# A nanobody against a DUF2147 domain protein

The starting design is a 116-residue nanobody that lies with all three CDR loops against a DUF2147 domain-containing protein from a Cytophagales bacterium. All structures and binding effects here are model predictions, not experimental findings.

Target: MKSLLIILGLTLIGQSALAQQTGSIEGKWRDNEKNAVVLIYKQDGKYYGKLVAADDPKKNAHIQQNTIIVLDAFEWEEDDEYCCGTLYQPEEDRRLDGSLELLDNNTLEVTGYWGWFSGSRDWTRIKD

Starting nanobody: QVQLQESGGGLVQPGGSLRLSCAASGDVRHIYQMGWYRQSPGKQRELVATISSMGIAVHVYSVKGRFTISRENAKNAWYLQMNSLKPEDTGVYYCHAASIRRPESWGQGTQVTVSS

Computed backbone of the complex, before any changes:
Amino acid sequence: MKSLLIILGLTLIGQSALAQQTGSIEGKWRDNEKNAVVLIYKQDGKYYGKLVAADDPKKNAHIQQNTIIVLDAFEWEEDDEYCCGTLYQPEEDRRLDGSLELLDNNTLEVTGYWGWFSGSRDWTRIKD
Amino acid sequence: QVQLQESGGGLVQPGGSLRLSCAASGDVRHIYQMGWYRQSPGKQRELVATISSMGIAVHVYSVKGRFTISRENAKNAWYLQMNSLKPEDTGVYYCHAASIRRPESWGQGTQVTVSS
Repeated sequence: MKSLLIILGLTLIGQSALAQQTGSIEGKWRDNEKNAVVLIYKQDGKYYGKLVAADDPKKNAHIQQNTIIVLDAFEWEEDDEYCCGTLYQPEEDRRLDGSLELLDNNTLEVTGYWGWFSGSRDWTRIKD
Repeated sequence: QVQLQESGGGLVQPGGSLRLSCAASGDVRHIYQMGWYRQSPGKQRELVATISSMGIAVHVYSVKGRFTISRENAKNAWYLQMNSLKPEDTGVYYCHAASIRRPESWGQGTQVTVSS
């Protein structure tokens, strides 16, 4: 049993015909800079991301034994934009205000904000 | 848009205290950093203090130990407690908000005058 991933309360809010949300950010994503995999899920109307794997064996073992939330409480706003959640960078033990944007079905832009600065990186969807 | 309203300025003697307040309304949930700036006659507007959404405060050296920025999330407000005021602190004080994917916002300013 490789993962005790309990998908708690995943609710697909299907918006047929009237929705402006053009795609879903739920699913597995590769953080290309950190060489890690994040599972994005929706709970109580908000989006969360937890680490589920990493290429480095030591990090991967730690992830399998601990729950590490790296996207916390993001909210869909319009089109493919999500706002007002927290990014957690576990290596630095640092939290930033963040936003997300689905650039296309397989590319998620993750942006952090601090002081007068912001920075972005792209995550790539992992298809099952 | 975020709208900002300052209050609490006025005339005070050297060594006195004032508390400035900034109330935010409108699109406030995008705010990630709040601040106070000031402008003396003939000078450029300068930073006084900032506080982040995470509660991290930074004060410029000239006010450190005398001024304290704070926030009250429930009221969408932040404050500048100004103690041990000096004539050099005289100027118009502006509150400021930086927002995620939104333009920054400024208040209209409140005059602080430290006589003598």

Numbering runs sequentially along each chain rather than following an antibody scheme.

In CDR1, Arg29 forms salt bridges with target Glu75 and Glu77, while His30 hydrogen-bonds to Glu77 and rests against target Cys83 and Cys84. Binder Tyr32 lies on target Asp97 and Tyr113 and hydrogen-bonds to the backbone of Gly115, which binder Gln33 also touches.

In CDR2, Ser53 hydrogen-bonds to target Asp97, and Met54 covers target Leu96 and Asp97. In CDR3, His96 meets target Trp116, and Ile100 sits against target Cys83 and Tyr113. Binder Arg101 and Arg102 pair with target Glu81 and Glu77, respectively.

Each variant is compared with the parent, the best design so far.

## Around target Asp97 and Gly115

Is predicted binding better after S53N/R101N?

Result: No, it is worse. Binder Asn53 keeps the hydrogen bond to target Asp97, but Asn101 only grazes the target, giving up the Glu81 salt bridge and the Ser99 hydrogen bond. Binder Tyr32 also loses its hydrogen bond. The shorter, neutral residue at 101 is the likelier cause.

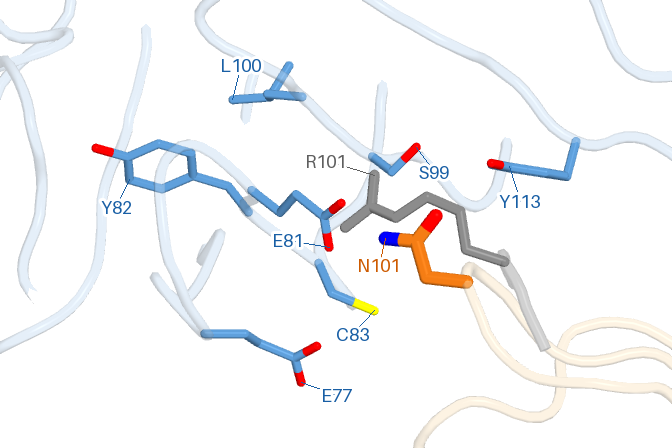
R101N near target Glu81 and Ser99, with the old side chain gray, the new one orange and target residues blue. The close-ups each come from a single predicted structure, whose polar contacts are dashed; the description keeps to bonds found in a majority of the models.

Would Q33F/S53A be expected to give a better binder?

Result: No, a far worse one, which the model cannot place with confidence. Alanine lacks the hydroxyl that bonds to target Asp97, and a rigid ring may fit poorly against target Gly115.

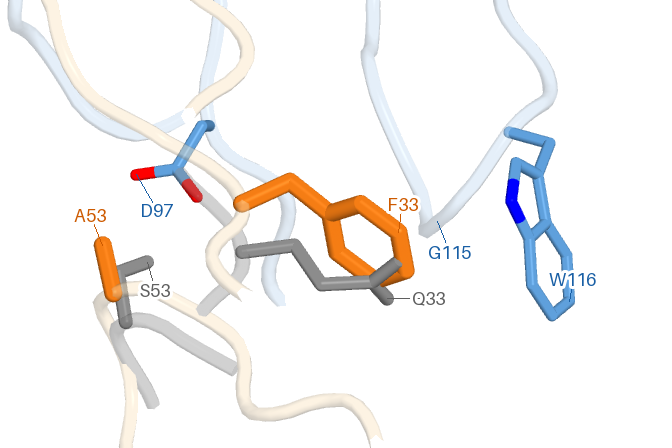
Q33F/S53A with target Asp97, Gly115 and Trp116.

Does H30M/Y32L/Q33Y favour or disfavour predicted binding?

Result: It strongly disfavours it, leaving no reliable pose. Methionine and leucine cannot replace the side-chain hydrogen bonds to target Glu77 and Gly115, and position 33 again receives a ring. Any of these could contribute.

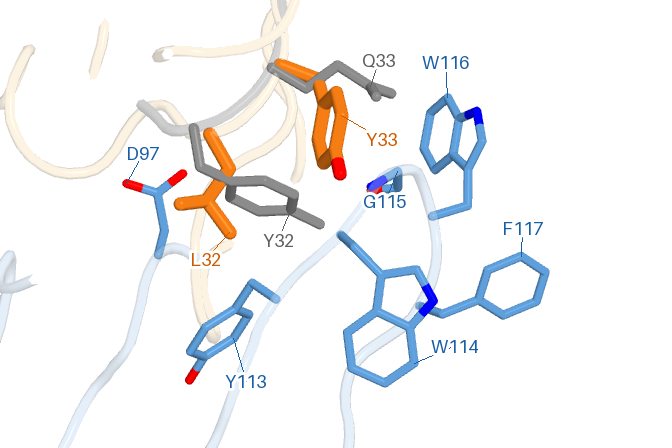
Y32L/Q33Y overlaid on the parent's pose, near target Asp97, Tyr113 and Gly115.

## The target's glutamates and their neighbours

Does modelled binding improve with H30Y/R101K/E104A?

Result: No, it worsens. Binder Tyr30 reproduces the histidine's contacts, Ala104 gives up only a glancing touch on target Trp116, and binder Met54 gains target Thr86. Binder Lys101 forms salt bridges with target Glu81 and Glu101 but loses the close fit against Glu81 and the Ser99 hydrogen bond. Arginine may offer more here than charge alone.

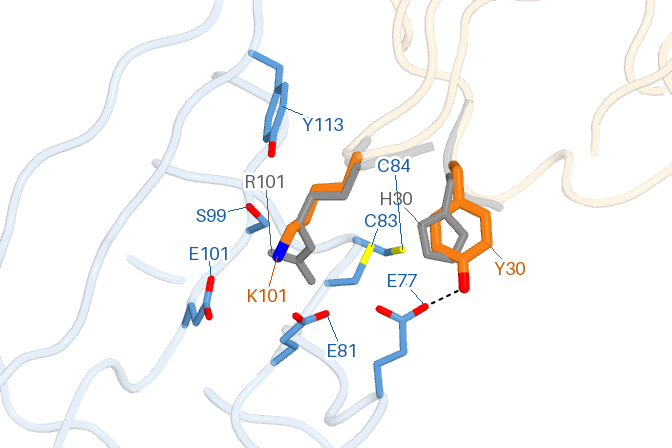
H30Y/R101K near target Glu77, Glu81 and Glu101.

Would Y32T/R101G/R102E make a better binder in the model?

Result: No, a much worse one, with no dependable placement. The Tyr32 ring and both CDR3 salt bridges are removed together, and the new glutamate would probably repel target Glu77.

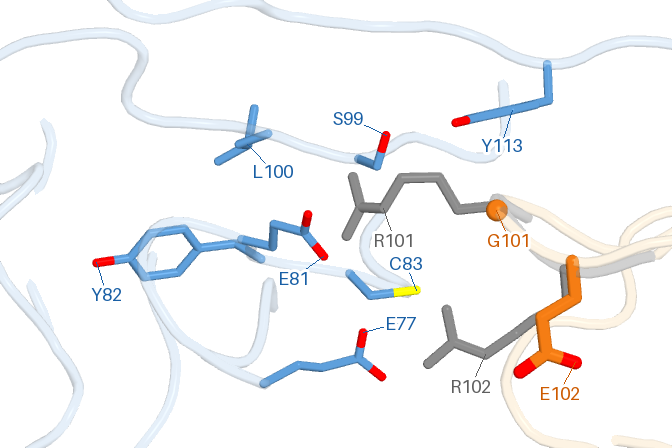
R101G/R102E overlaid on the parent's pose, near target Glu77 and Glu81.

How does Y32A/S53R/I100L affect predicted binding?

Result: It disfavours binding heavily, and the pose is uncertain. Arginine might seem a good partner for target Asp97, but it is much larger than serine. Alanine also removes the ring lying on target Tyr113, while leucine reshapes the contact with Cys83, so the causes cannot be separated.

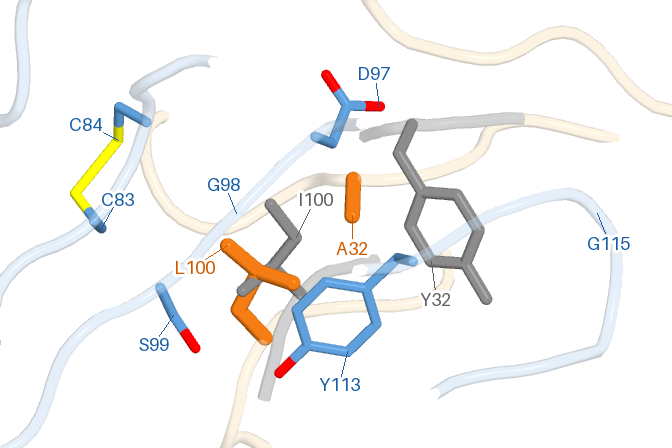
Y32A/I100L near target Cys83, Asp97 and Tyr113.

Is binding computed to be better after R29L/H30D/E104P?

Result: No, it is far worse, and no convincing complex emerges. Leucine cannot form salt bridges with target Glu75 and Glu77, and aspartate brings negative charge to that acidic patch. Proline may also distort CDR3.

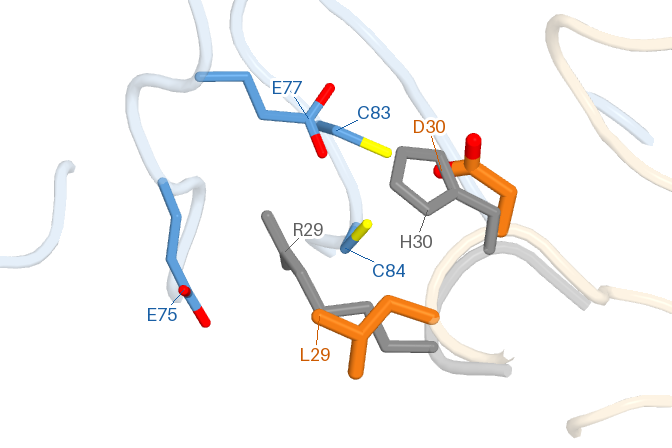
R29L/H30D overlaid on the parent's pose, beside target Glu75 and Glu77.

Would R29K/Q33M be expected to give a better binder?

Result: Yes, a better binder, and it becomes the parent. Lys29 keeps both salt bridges and the contact with target Cys84. Met33 still touches target Gly115 and now reaches Trp116 too. Binder Thr50 also gains Trp116, and Met54 gains target Arg95.

Binder Tyr32 loses its hydrogen bond, and Arg101 trades its bond to target Ser99 for bonds to the backbone of target Tyr82 and Leu100. Flexible, nonpolar methionine against tryptophan plausibly explains the gain, though neither mutation is tested alone.

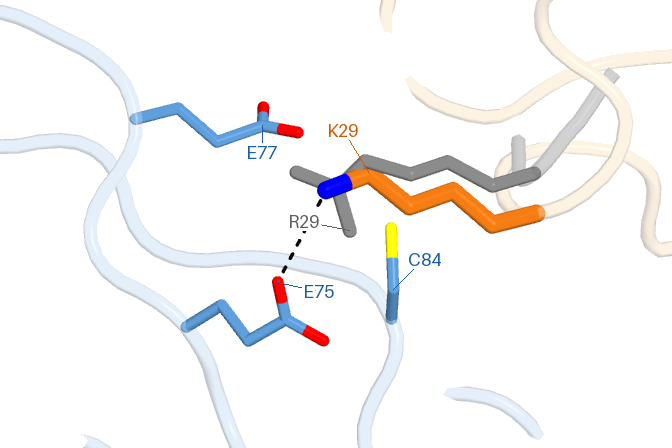
R29K with target Glu75, Glu77 and Cys84.

Does H30N/S53H/R101Q favour or disfavour modelled binding?

Result: It strongly disfavours it, and the model finds no trustworthy arrangement. All three replacements are polar, but they may lack the right geometry for target Glu77, Asp97 and Glu81. Glutamine also removes a positive charge.

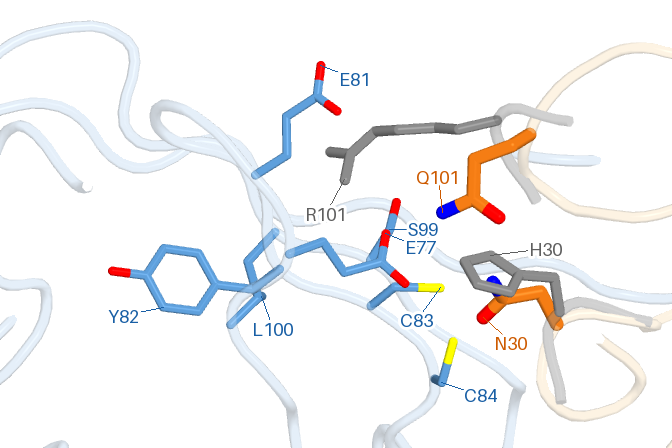
H30N/R101Q overlaid on the parent's pose, near target Glu77 and Glu81.

## CDR2 and binder position 101

Is predicted binding better after M54F/R101G?

Result: No, it is worse. Phe54 keeps the methionine's contacts with target Arg95 and Leu96 and adds Thr86 and Asp97. Binder Gly101 has no lasting contact, however, and losing the arginine probably outweighs any benefit from the ring.

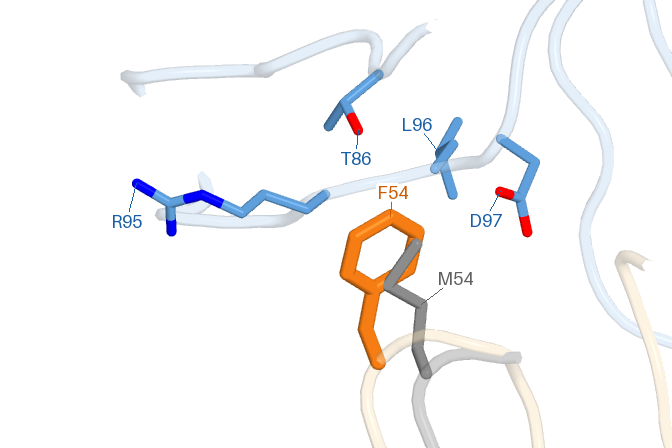
M54F with target Thr86, Arg95, Leu96 and Asp97.

Would M33I/M54F/R101G yield a better predicted binder?

Result: No, a far worse one, without a credible pose. It differs from the preceding variant only by Ile33, suggesting that a side chain branched near the backbone suits target Gly115 and Trp116 poorly, at least in this background.

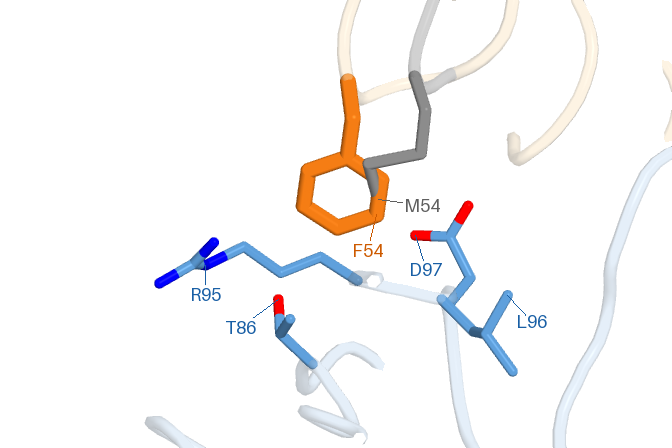
M54F near target Thr86, Arg95 and Leu96.

What does A57T/R101G do to computed binding?

Result: It disfavours binding greatly. Binder position 57 has no stable contact before or after. Glycine forfeits the arginine's hold on target Glu81 and the nearby backbone, and binder His30 no longer rests against target Glu77. The contacts do not explain why this drop is so large.

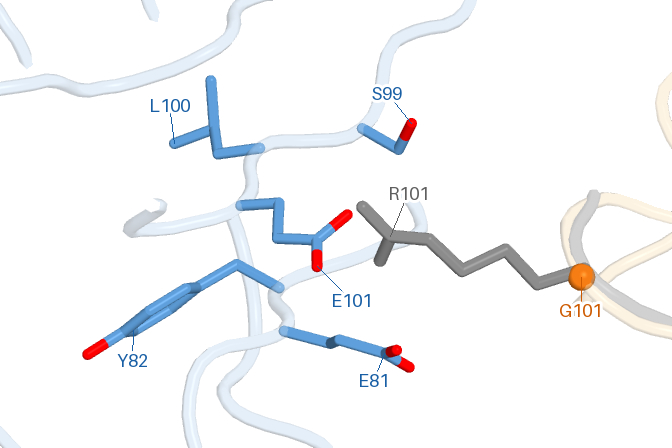
R101G near target Glu81, Tyr82 and Leu100.

Does modelled binding improve with M33L/R101G?

Result: No, it declines. Leu33 touches target Gly115 and Trp116 as methionine does. Binder Gly101 again contributes no steady contact, and His30 again loosens against target Glu77, so the missing arginine is the main suspect.

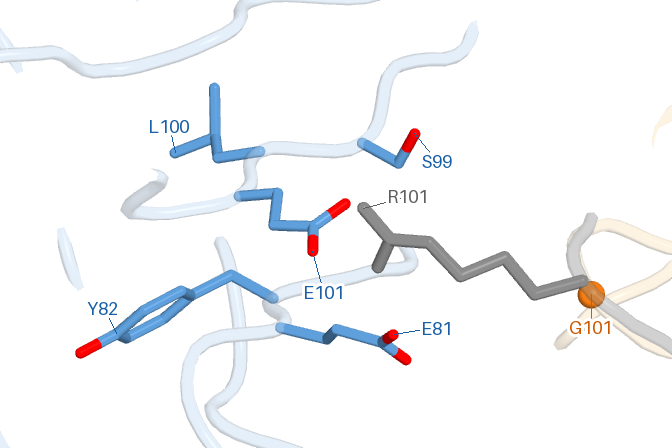
R101G beside target Glu81, Ser99 and Glu101.

## CDR1 and its partner loops

Would K29E/R102L be expected to give a better binder?

Result: No, a far worse one that cannot be docked reliably. Both mutations remove salt bridges to target Glu77, and binder Glu29 would likely repel both that residue and Glu75.

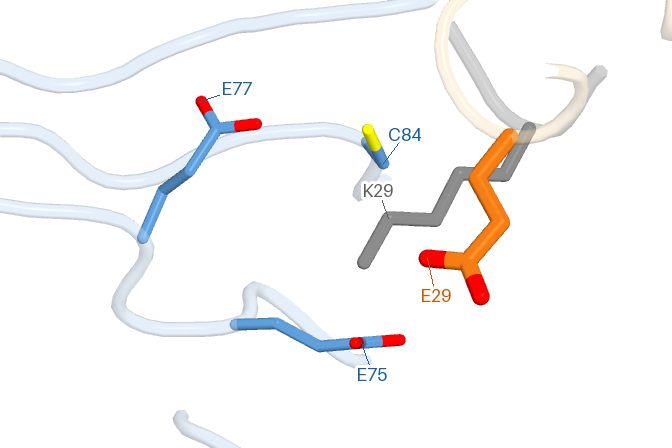
K29E with target Glu75, Glu77 and Cys84.

Does Y32F/S53E/I100T favour or disfavour predicted binding?

Result: It strongly disfavours it, and the placement is unresolved. Phenylalanine preserves the ring at 32, so the other mutations may matter more. Glutamate puts a like charge beside target Asp97, and threonine offers less nonpolar surface to target Cys83 and Tyr113.

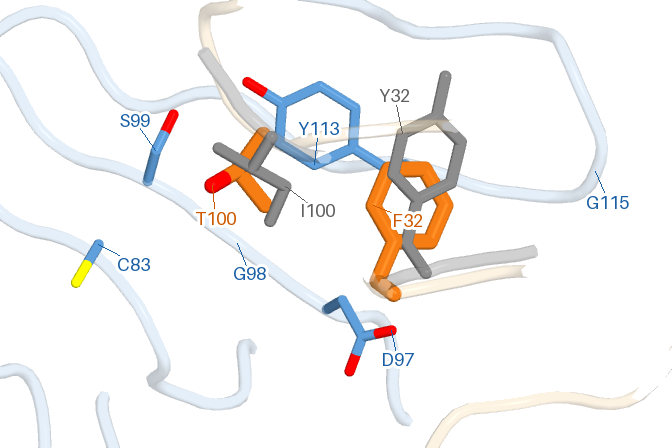
Y32F/I100T near target Cys83, Asp97 and Tyr113.

Is binding computed to be better after Y32V/I100L/R102H?

Result: No, it is much worse, with no well-defined pose. Both binder residues that touch target Tyr113 change shape, and a mostly neutral histidine is probably a weak substitute in the salt bridge to target Glu77.

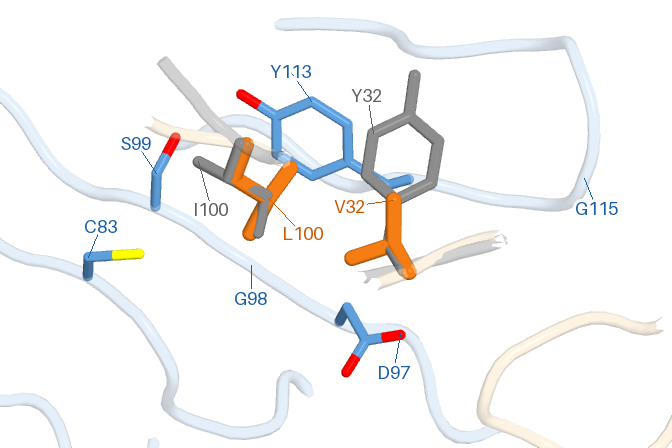
Y32V/I100L overlaid on the parent's pose, near target Cys83 and Tyr113.

Would H30R/S52D/M54F make a better binder in the model?

Result: Yes, a better one, and it becomes the parent. Arg30 replaces the hydrogen bond to target Glu77 with a salt bridge, keeping contact with Cys83 but not Cys84. Phe54 spreads over target Thr86, Arg95, Leu96 and Asp97, while binder position 52 still has no steady contact.

Binder Tyr32 regains its hydrogen bond. Binder Arg101 exchanges its backbone bonds for a salt bridge to target Glu81 and contact with Ser99, while Arg102 lets go of Glu77. The new charge and broader ring probably help, but their shares are unknown.

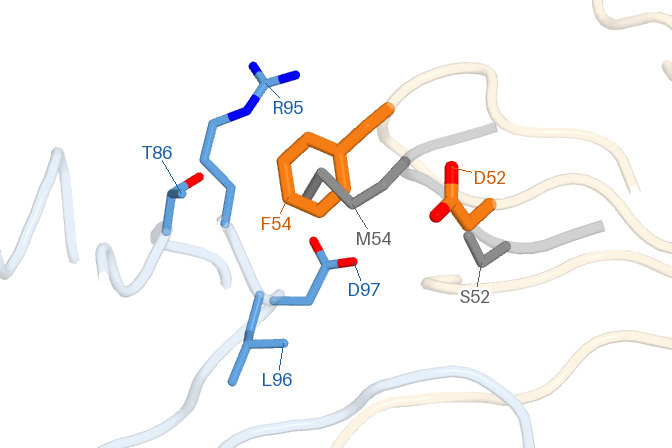
S52D/M54F near target Thr86, Arg95, Leu96 and Asp97.

How does K29M/Y32L/H96F affect predicted binding?

Result: It disfavours binding severely, and the model settles on no convincing complex. Methionine removes the charge facing target Glu75 and Glu77, and leucine removes the ring on target Tyr113. These likely losses obscure the effect of Phe96 beside target Trp116.

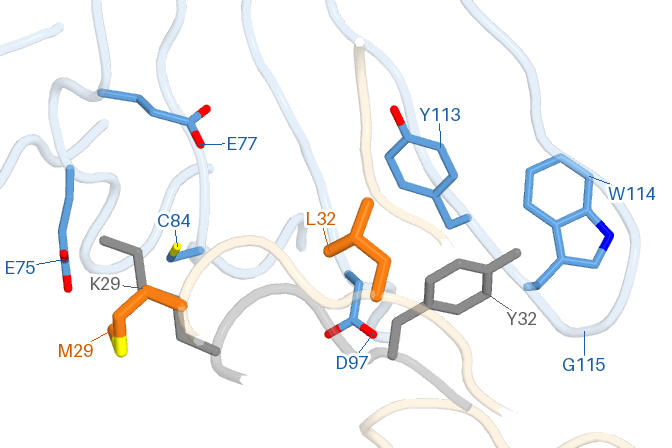
K29M/Y32L near target Glu75, Glu77 and Tyr113.

## The whole interface

The best design carries R29K/H30R/Q33M/S52D/M54F and is predicted to bind far better than the start.

Its sequence: QVQLQESGGGLVQPGGSLRLSCAASGDVKRIYMMGWYRQSPGKQRELVATIDSFGIAVHVYSVKGRFTISRENAKNAWYLQMNSLKPEDTGVYYCHAASIRRPESWGQGTQVTVSS

In its confidently modelled interface, binder Arg101 pairs with target Glu81 and Glu101, Arg102 pairs with target Glu78, and framework Tyr37 touches target Trp116.

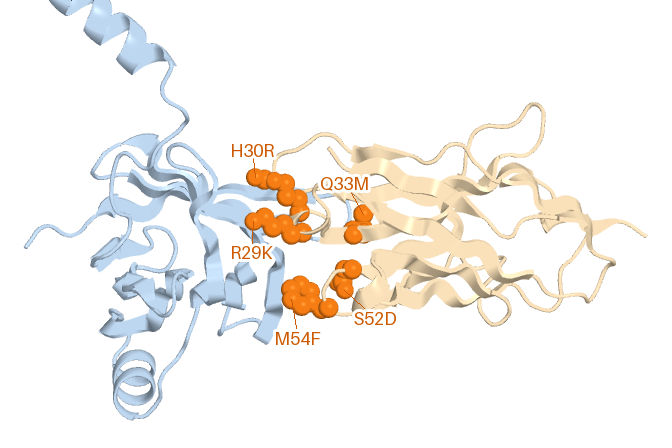
The final complex, with the target pale blue, the binder pale orange and side chains that differ from the start as orange spheres.

Every variant combines mutations, so preferences at single positions are inferences. The predictions favour positive charge facing the target's glutamates: lysine or arginine at binder position 29, and arginine at 30, 101 and 102. Every variant that replaces Arg101 fares worse, even with lysine.

Elsewhere on the binder, they favour flexible Met33 and His96 against target Trp116, and Phe54 over target Arg95 and Leu96. They also favour keeping Tyr32 and Ile100 against target Tyr113, and a small hydrogen-bond donor, Ser53, at target Asp97.

The changes to avoid, according to the predictions, are acidic residues at 29, 30, 53 or 102, loss of charge at 29 or 101, aromatic rings or isoleucine at 33, and replacement of Tyr32.